The starting design is a 126-residue nanobody modelled against the probable thymidylate kinase of Methanobrevibacter smithii.

Target sequence: MYIVFEGIDGAGKSTQINLLKDWLDQNGFDVETVVEPTDSEVGKLIRKILQRPDATTDRIQKTLGLLFAADRMLIMDKLNDDSKVILSDRSFISSLAYQEPAEWIEQINKYAKEPDLVLLLDVDVKTSVNRCSKEDEFENEEFLSKVKANYLDLISNFNHEIIDASTGVNKVSTDIKKAVAPYMGICPDCIR

Starting design: EVQLVESGGGVVQPGGSLRLSCAASGITFSDYIMYWYRQAAGIERELIASISIDGITYYVDSVKGRFTISRDNSENTMYLQMNSLRAEDTGLYYCAKLSRRVEDLLGFNLRDYLVWGQGTLVTVSS

A model of the two together, with the target as the first chain:
């Protein structure tokens, strides 16, 4: 079972992954978490390249796109393990939502594993950008609004649930458990 | 509050020199890659130079050999020494940093995560 968490920055994906993992563990499932970039040699290289002074250049941004695709491919055996529930913080869907040109990003990720369920943590762009400084905020809000629109379009091709992530941590966790429960054979109405 | 304050801009003749400063506050300055961007009239902001936390520098070809970026972590200040200035160097010069750690990012569109100063105007004219 391969479940992916998607959403813009500030949506709380890592917190919710940990809460869902704990709940599935309590229900007797063998659960493993994945975070992109991974702990692979390629994932380590991604983290190193992000520290480069030229990381914002188009050439290095395209290089990172290729490396994220390679990093996903290195863990395909883990993602294909049908004996486990895999909870992933992002997937190739994040690359498609964030990067251009979409056709090229699609081609380099065409062999990525498709999720069994996509959980889109939907948070208001204004709430997500709430750390903004005194400068022009328009550029960040416009970009993140585009990413949200891309996510809504992309997830229509997959089994998905849209979770209102603007609520409190416990409410979001409950909503996620209720969305996941049918896929795991758990009664949604029994969730406290 | 995070603040980036540029200074040292002004009017200078072709062939002249200026030194820009960027004073940072509200952050652990030594933990951030620092950037200089330039915006000429009617053009998007363009990267000029950057300096990593370890002091490794990057320059675009148009300024390489003429501009020198540096940082003083004890003073929370980045500098840009601009020599052999040309008319095409005229513009607003911005100091920038990333808004957050890249741990939750795919490394895409990092420019959209930049936090900017107010800019300092450099005019190169006779």

All structures and binding outcomes here are computed predictions, not measurements. Numbering is sequential along each chain and follows no antibody scheme.

The binder's CDR3 loop lies against a largely aromatic target surface that includes Phe68, Tyr98 and Phe143, and also reaches target Asp9. CDR1, CDR2 and the framework meet the target stretch from Gln51 to Thr57. Each round alters the working design, the best so far, and a swap is kept only if it improves the prediction.

## Round 1: Tyr113→Gly

Binder Tyr113, in CDR3, hydrogen-bonds to target Asp9. The predicted effect of Tyr113→Gly is that binding gets much weaker. The variant cannot be placed reliably, probably because glycine both removes that bond and loosens the loop.

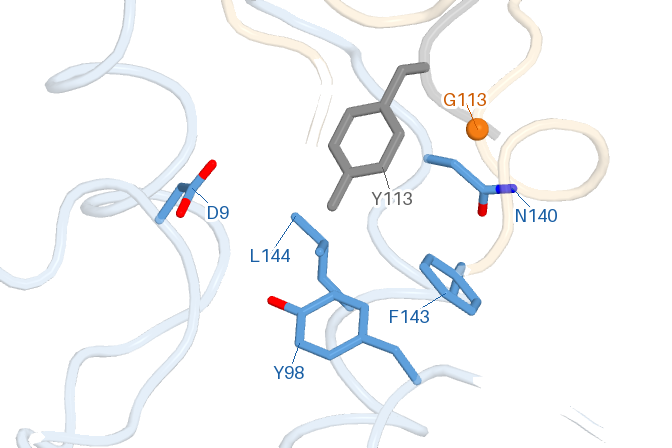
Tyr113→Gly, with the old side chain gray, the new residue orange, and target residues including Asp9 and Phe143 blue. The close-ups each come from a single predicted structure, whose polar contacts are dashed; the text follows the consensus of the predictions, so the two can differ.

## Round 2: Tyr32→Phe

Binder Tyr32, in CDR1, has no stable contact with the target. With Tyr32→Phe, predicted affinity rises, and the swap is kept. Phe32 makes no lasting contact either. Elsewhere, the binder backbone gains a hydrogen bond from Phe108 to target Gln99 and loses one from Asn109 to target Gln61. These contacts do not explain the gain.

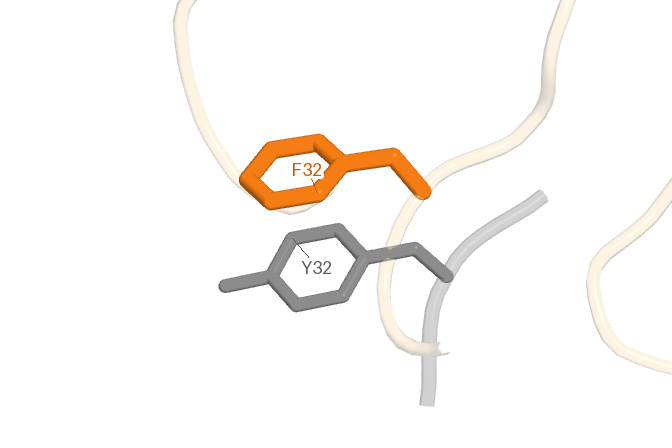
Tyr32→Phe, with no target residue near enough to draw.

## Round 3: Leu110→Phe

Binder Leu110, in CDR3, rests against target Leu50, Ala55 and Gln61, and its backbone hydrogen-bonds to Gln61. Modelling suggests that Leu110→Phe severely hinders recognition of the target. No dependable binding mode emerges, perhaps because the ring is too large for the space leucine fills.

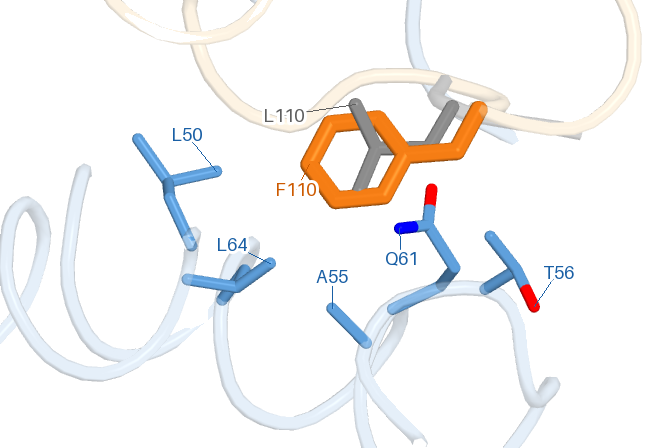
Leu110→Phe among target Leu50, Ala55, Gln61 and Leu64.

## Round 4: Tyr58→His

Binder Tyr58, in CDR2, lies across target Pro53, Asp54 and Thr57. As a variant of the working design, Tyr58→His is predicted to bind about equally well, and is not kept. Histidine retains Pro53 and Asp54, so a smaller ring appears sufficient. Binder Val2 and Lys97 also pick up contacts with target Asp136.

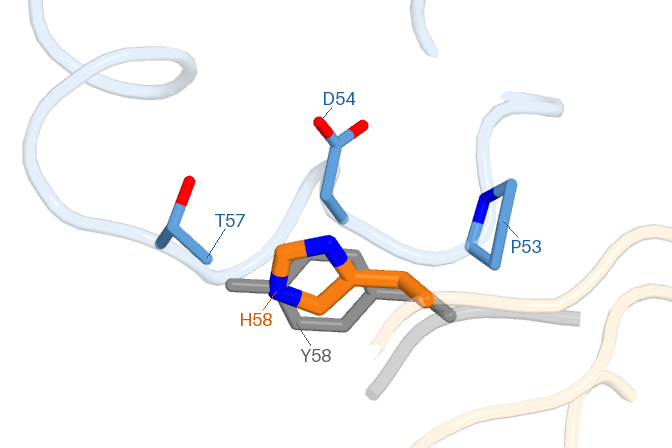
Tyr58→His beside target Pro53, Asp54 and Thr57.

## Round 5: Ser52→Tyr

Binder Ser52, in CDR2, only grazes target Gln51 and Pro53. When Ser52→Tyr is applied, binding is expected to weaken sharply. The binder's placement becomes uncertain, which suggests too little room for a ring beside this target loop.

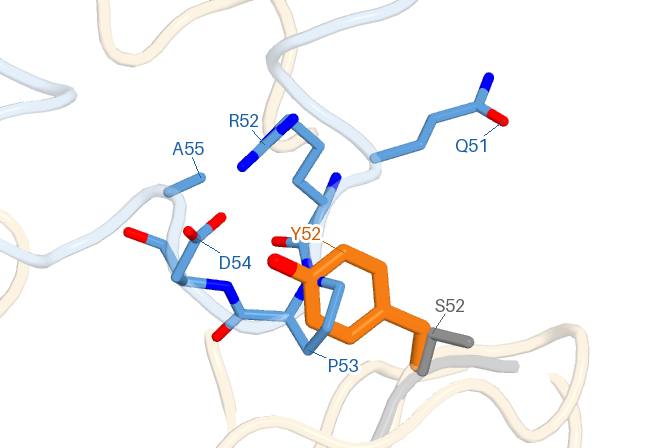
Ser52→Tyr laid onto the earlier design's pose, beside target Gln51 through Ala55.

## Round 6: Arg111→Ala

Binder Arg111, in CDR3, leans on target Thr56. Arg111→Ala leaves predicted binding about the same, so arginine stays. Alanine hardly reaches Thr56, while binder Arg100 gains a salt bridge to target Glu137 amid other CDR3 adjustments. The long side chain seems dispensable in this design.

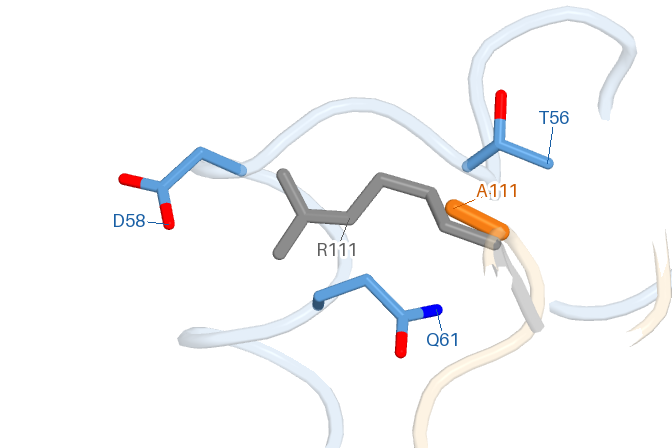
Arg111→Ala near target Thr56, Asp58 and Gln61.

## Round 7: Leu110→Tyr

Leu110→Tyr replaces the binder leucine seated against target Leu50, Ala55 and Gln61. Computed affinity falls steeply, and no convincing complex forms. Tyrosine fares like phenylalanine, pointing to ring bulk rather than the hydroxyl as the likely problem.

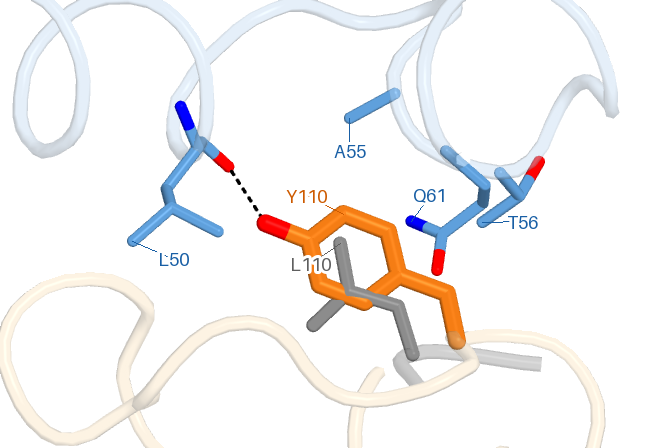
Leu110→Tyr among target Leu50, Ala55, Thr56 and Gln61.

## Round 8: Arg111→Leu

Arg111→Leu puts a branched hydrocarbon where the binder's arginine meets target Thr56. Modelling suggests that this greatly hinders recognition, leaving the binder without a reliable position. Since alanine is tolerated, loss of charge is an unlikely cause. Leucine may instead fit poorly in these polar surroundings.

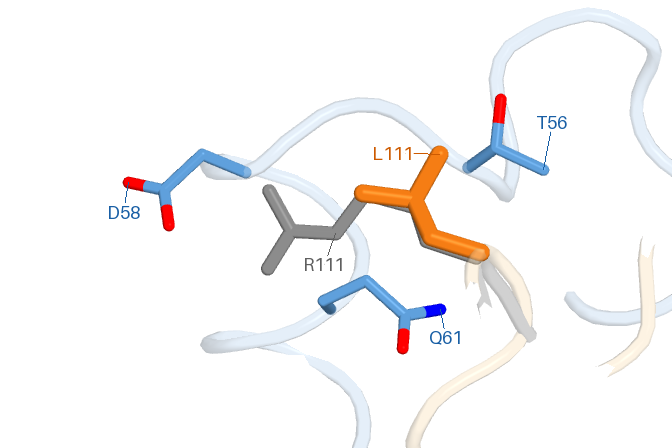
Arg111→Leu near target Thr56, Asp58 and Gln61.

## Round 9: Ile33→Leu

Binder Ile33, in CDR1, sits against target Gln51. The Ile33→Leu variant is predicted to be about as effective as the working design and is set aside. Leucine brushes target Leu50 through Pro53, and binder Lys97 gains a hydrogen bond to the target's Asp136 backbone. Exact shape seems to matter little here.

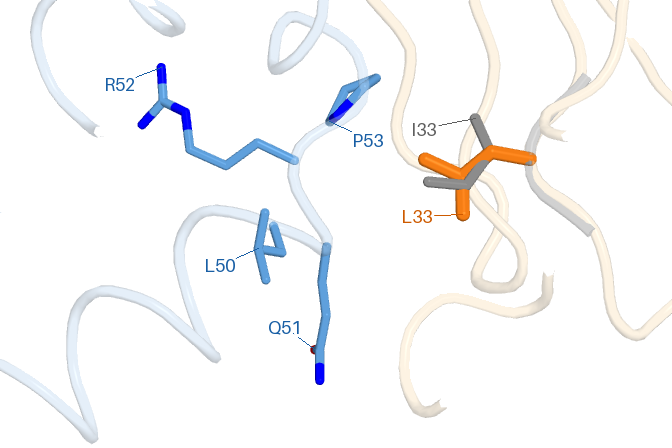
Ile33→Leu beside target Leu50 through Pro53.

## Round 10: Arg100→Asn

Binder Arg100, in CDR3, lies against target Asp9 and forms a salt bridge with it. When Arg100→Asn is applied, binding is expected to weaken. Asparagine only skims target Asp136, and binder Val102 and Leu110 lose their packing against target Leu50. New contacts, including a salt bridge from binder Lys97 to Asp136, apparently do not make up for the lost charge pair at Asp9.

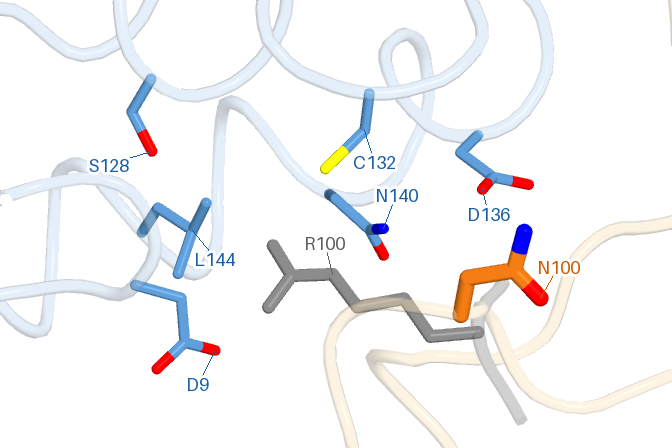
Arg100→Asn with target residues including Asp9, Asp136 and Asn140.

## Round 11: Ser52→Leu

Ser52→Leu enlarges the binder serine that lightly touches target Gln51 and Pro53. The predicted effect is much weaker binding. The binder adopts a different pose, with leucine just reaching Gln51. Together with the tyrosine result, this suggests that the original arrangement needs a small residue here.

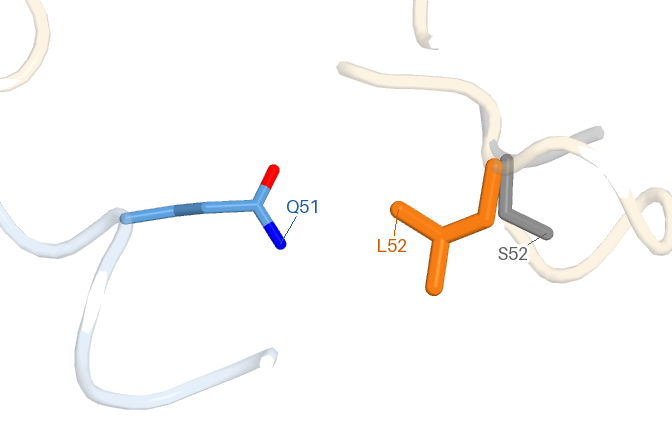
Ser52→Leu near target Gln51, with the old binder laid onto the new pose.

## Round 12: Arg111→Asn

Arg111→Asn shortens and neutralizes the binder side chain resting on target Thr56. Computed affinity holds roughly steady, and the swap is not kept. Asparagine stays against Thr56 and hydrogen-bonds to its backbone, while binder Phe108 loses contacts with target Ser95 and Gln99. The position appears to accept small or polar residues.

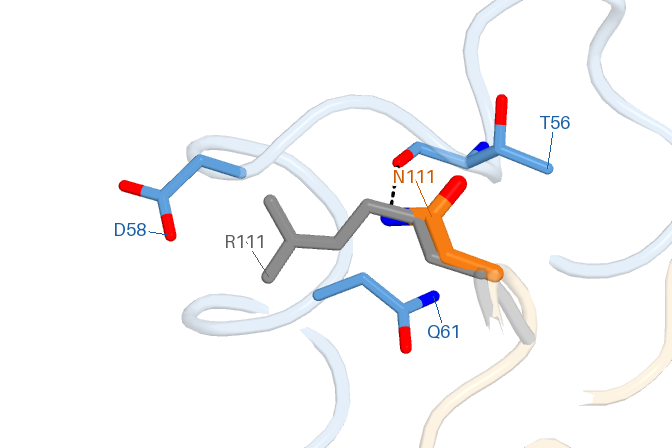
Arg111→Asn near target Thr56, Asp58 and Gln61.

## Round 13: Ile33→Ser

Ile33→Ser places a small polar residue where the binder meets target Gln51. Modelling suggests that recognition is essentially unaffected, so isoleucine remains. Serine holds no regular contact, binder Thr28 gains a hydrogen bond to target Asp136, and binder Leu110 loses packing against target Gln61. The isoleucine contact probably contributes little.

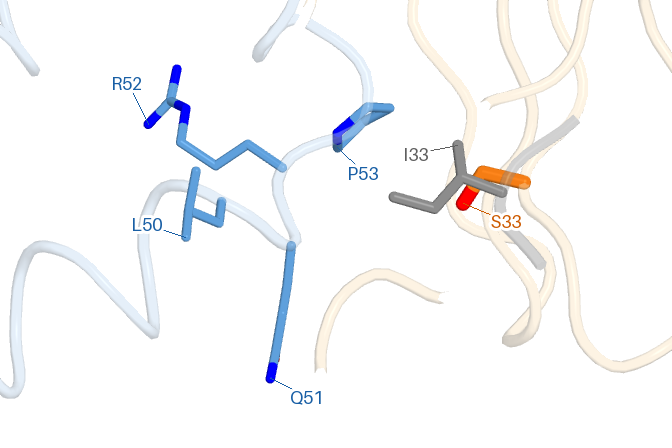
Ile33→Ser beside target Leu50 through Pro53.

## Round 14: Asn109→Thr

In the working design, CDR3 residue Asn109 makes only glancing contact with target Gln61, Tyr98 and Phe143. The Asn109→Thr variant is predicted to be a far weaker binder, with no trustworthy placement. Such light contacts do not explain the loss, though threonine's branching next to the backbone may disturb the loop's shape.

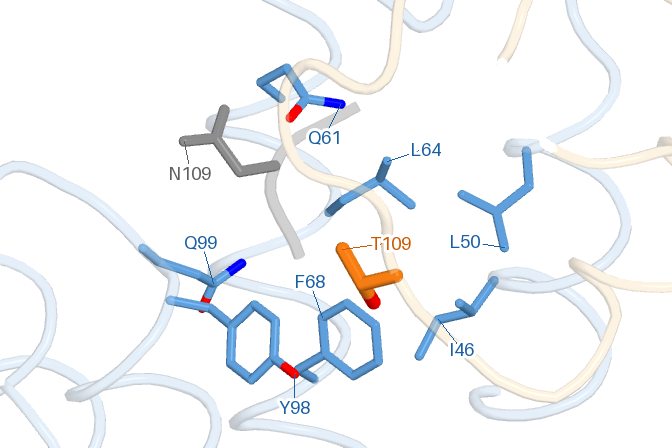
Asn109→Thr laid onto the earlier design's pose, near target Gln61, Phe68 and Tyr98.

## Round 15: Tyr58→Arg

Tyr58→Arg replaces the binder ring covering target Pro53, Asp54 and Thr57 with a flexible, positive side chain. Binding is expected to weaken greatly. The complex is poorly defined despite the acidic Asp54 nearby. As histidine is tolerated, a ring against Pro53 is probably what matters.

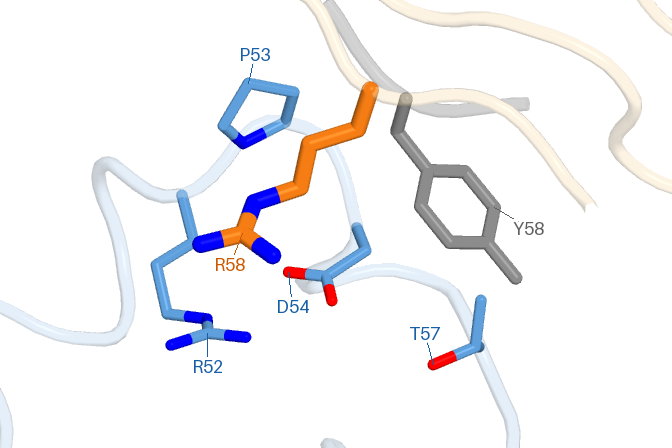
Tyr58→Arg beside target Arg52, Pro53, Asp54 and Thr57.

## Round 16: Ser50→Gly

Binder Ser50, in CDR2, touches target Pro53 and hydrogen-bonds to its backbone. The predicted effect of Ser50→Gly is that binding gets stronger, and the swap joins the working design. Glycine gives up the bond and scarcely contacts Pro53. Extra room may let the target loop settle, but the contacts alone do not account for the gain.

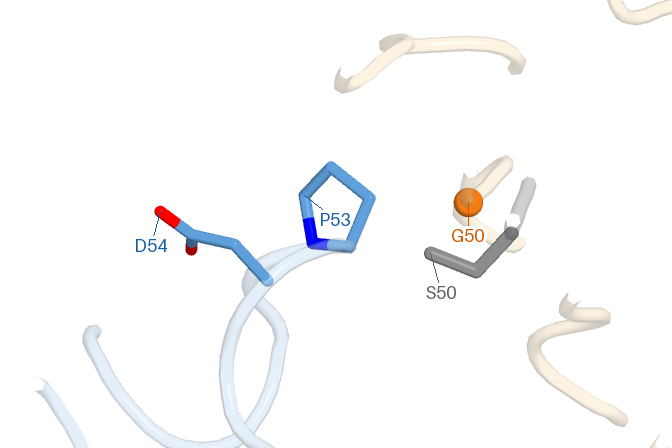
Ser50→Gly beside target Pro53 and Asp54.

## Round 17: Asp112→Gly

Binder Asp112, in CDR3, presses on target Phe143, and its backbone hydrogen-bonds to target Asn140. With Asp112→Gly, computed affinity rises, and the swap is kept. The backbone bond survives while the Phe143 contact goes. Removing a negative charge near the target's acidic Asp136–Glu139 loop may help, as may glycine's backbone freedom.

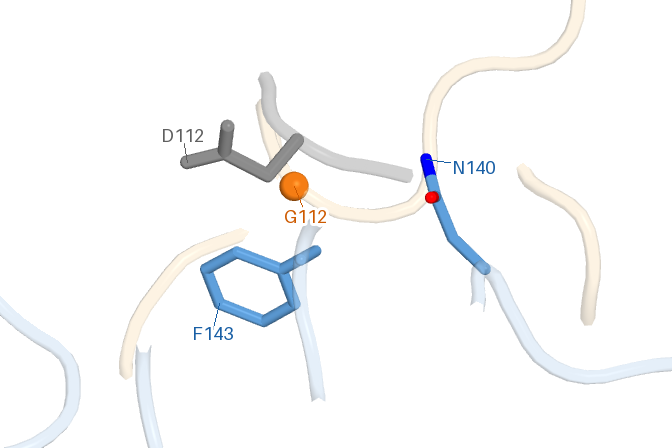
Asp112→Gly beside target Asn140 and Phe143.

## The resulting design

The best design carries Tyr32→Phe + Ser50→Gly + Asp112→Gly. It is predicted to bind far better than the start, and its interface is modelled with confidence.

Final sequence: EVQLVESGGGVVQPGGSLRLSCAASGITFSDFIMYWYRQAAGIERELIAGISIDGITYYVDSVKGRFTISRDNSENTMYLQMNSLRAEDTGLYYCAKLSRRVEDLLGFNLRGYLVWGQGTLVTVSS

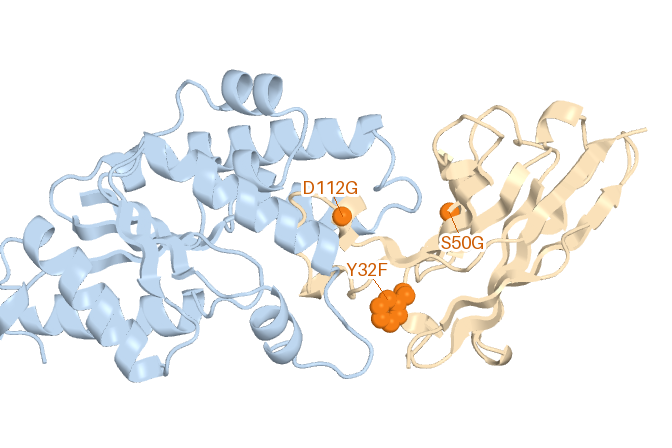
The whole final complex, with the target pale blue, the binder pale orange, and Tyr32→Phe + Ser50→Gly + Asp112→Gly as orange spheres.

## What the predictions favor

The predictions favor an interface carried mainly by CDR3. Target Asp9 is best met by a positive side chain at binder position 100 and a hydrogen-bonding tyrosine at 113. Leucine is preferred at 110, against target Leu50, Ala55 and Gln61, and asparagine at 109. In the final complex, binder Phe108 sits against target Phe68 and Tyr98, and binder Arg101 pairs with target Asp136 and Glu137, though neither position is varied here.

Around target Pro53, the predictions favor a ring at binder position 58, a small residue at 52 and glycine at 50. They also prefer glycine at 112 and phenylalanine at 32, which ends up against target Asp136. Binder position 33 is permissive, and 111 accepts arginine, alanine or asparagine.

The changes to avoid in the binder are aromatic rings at 110, bulk at 52, leucine at 111, threonine at 109, arginine at 58, and loss of either side chain that bonds to target Asp9.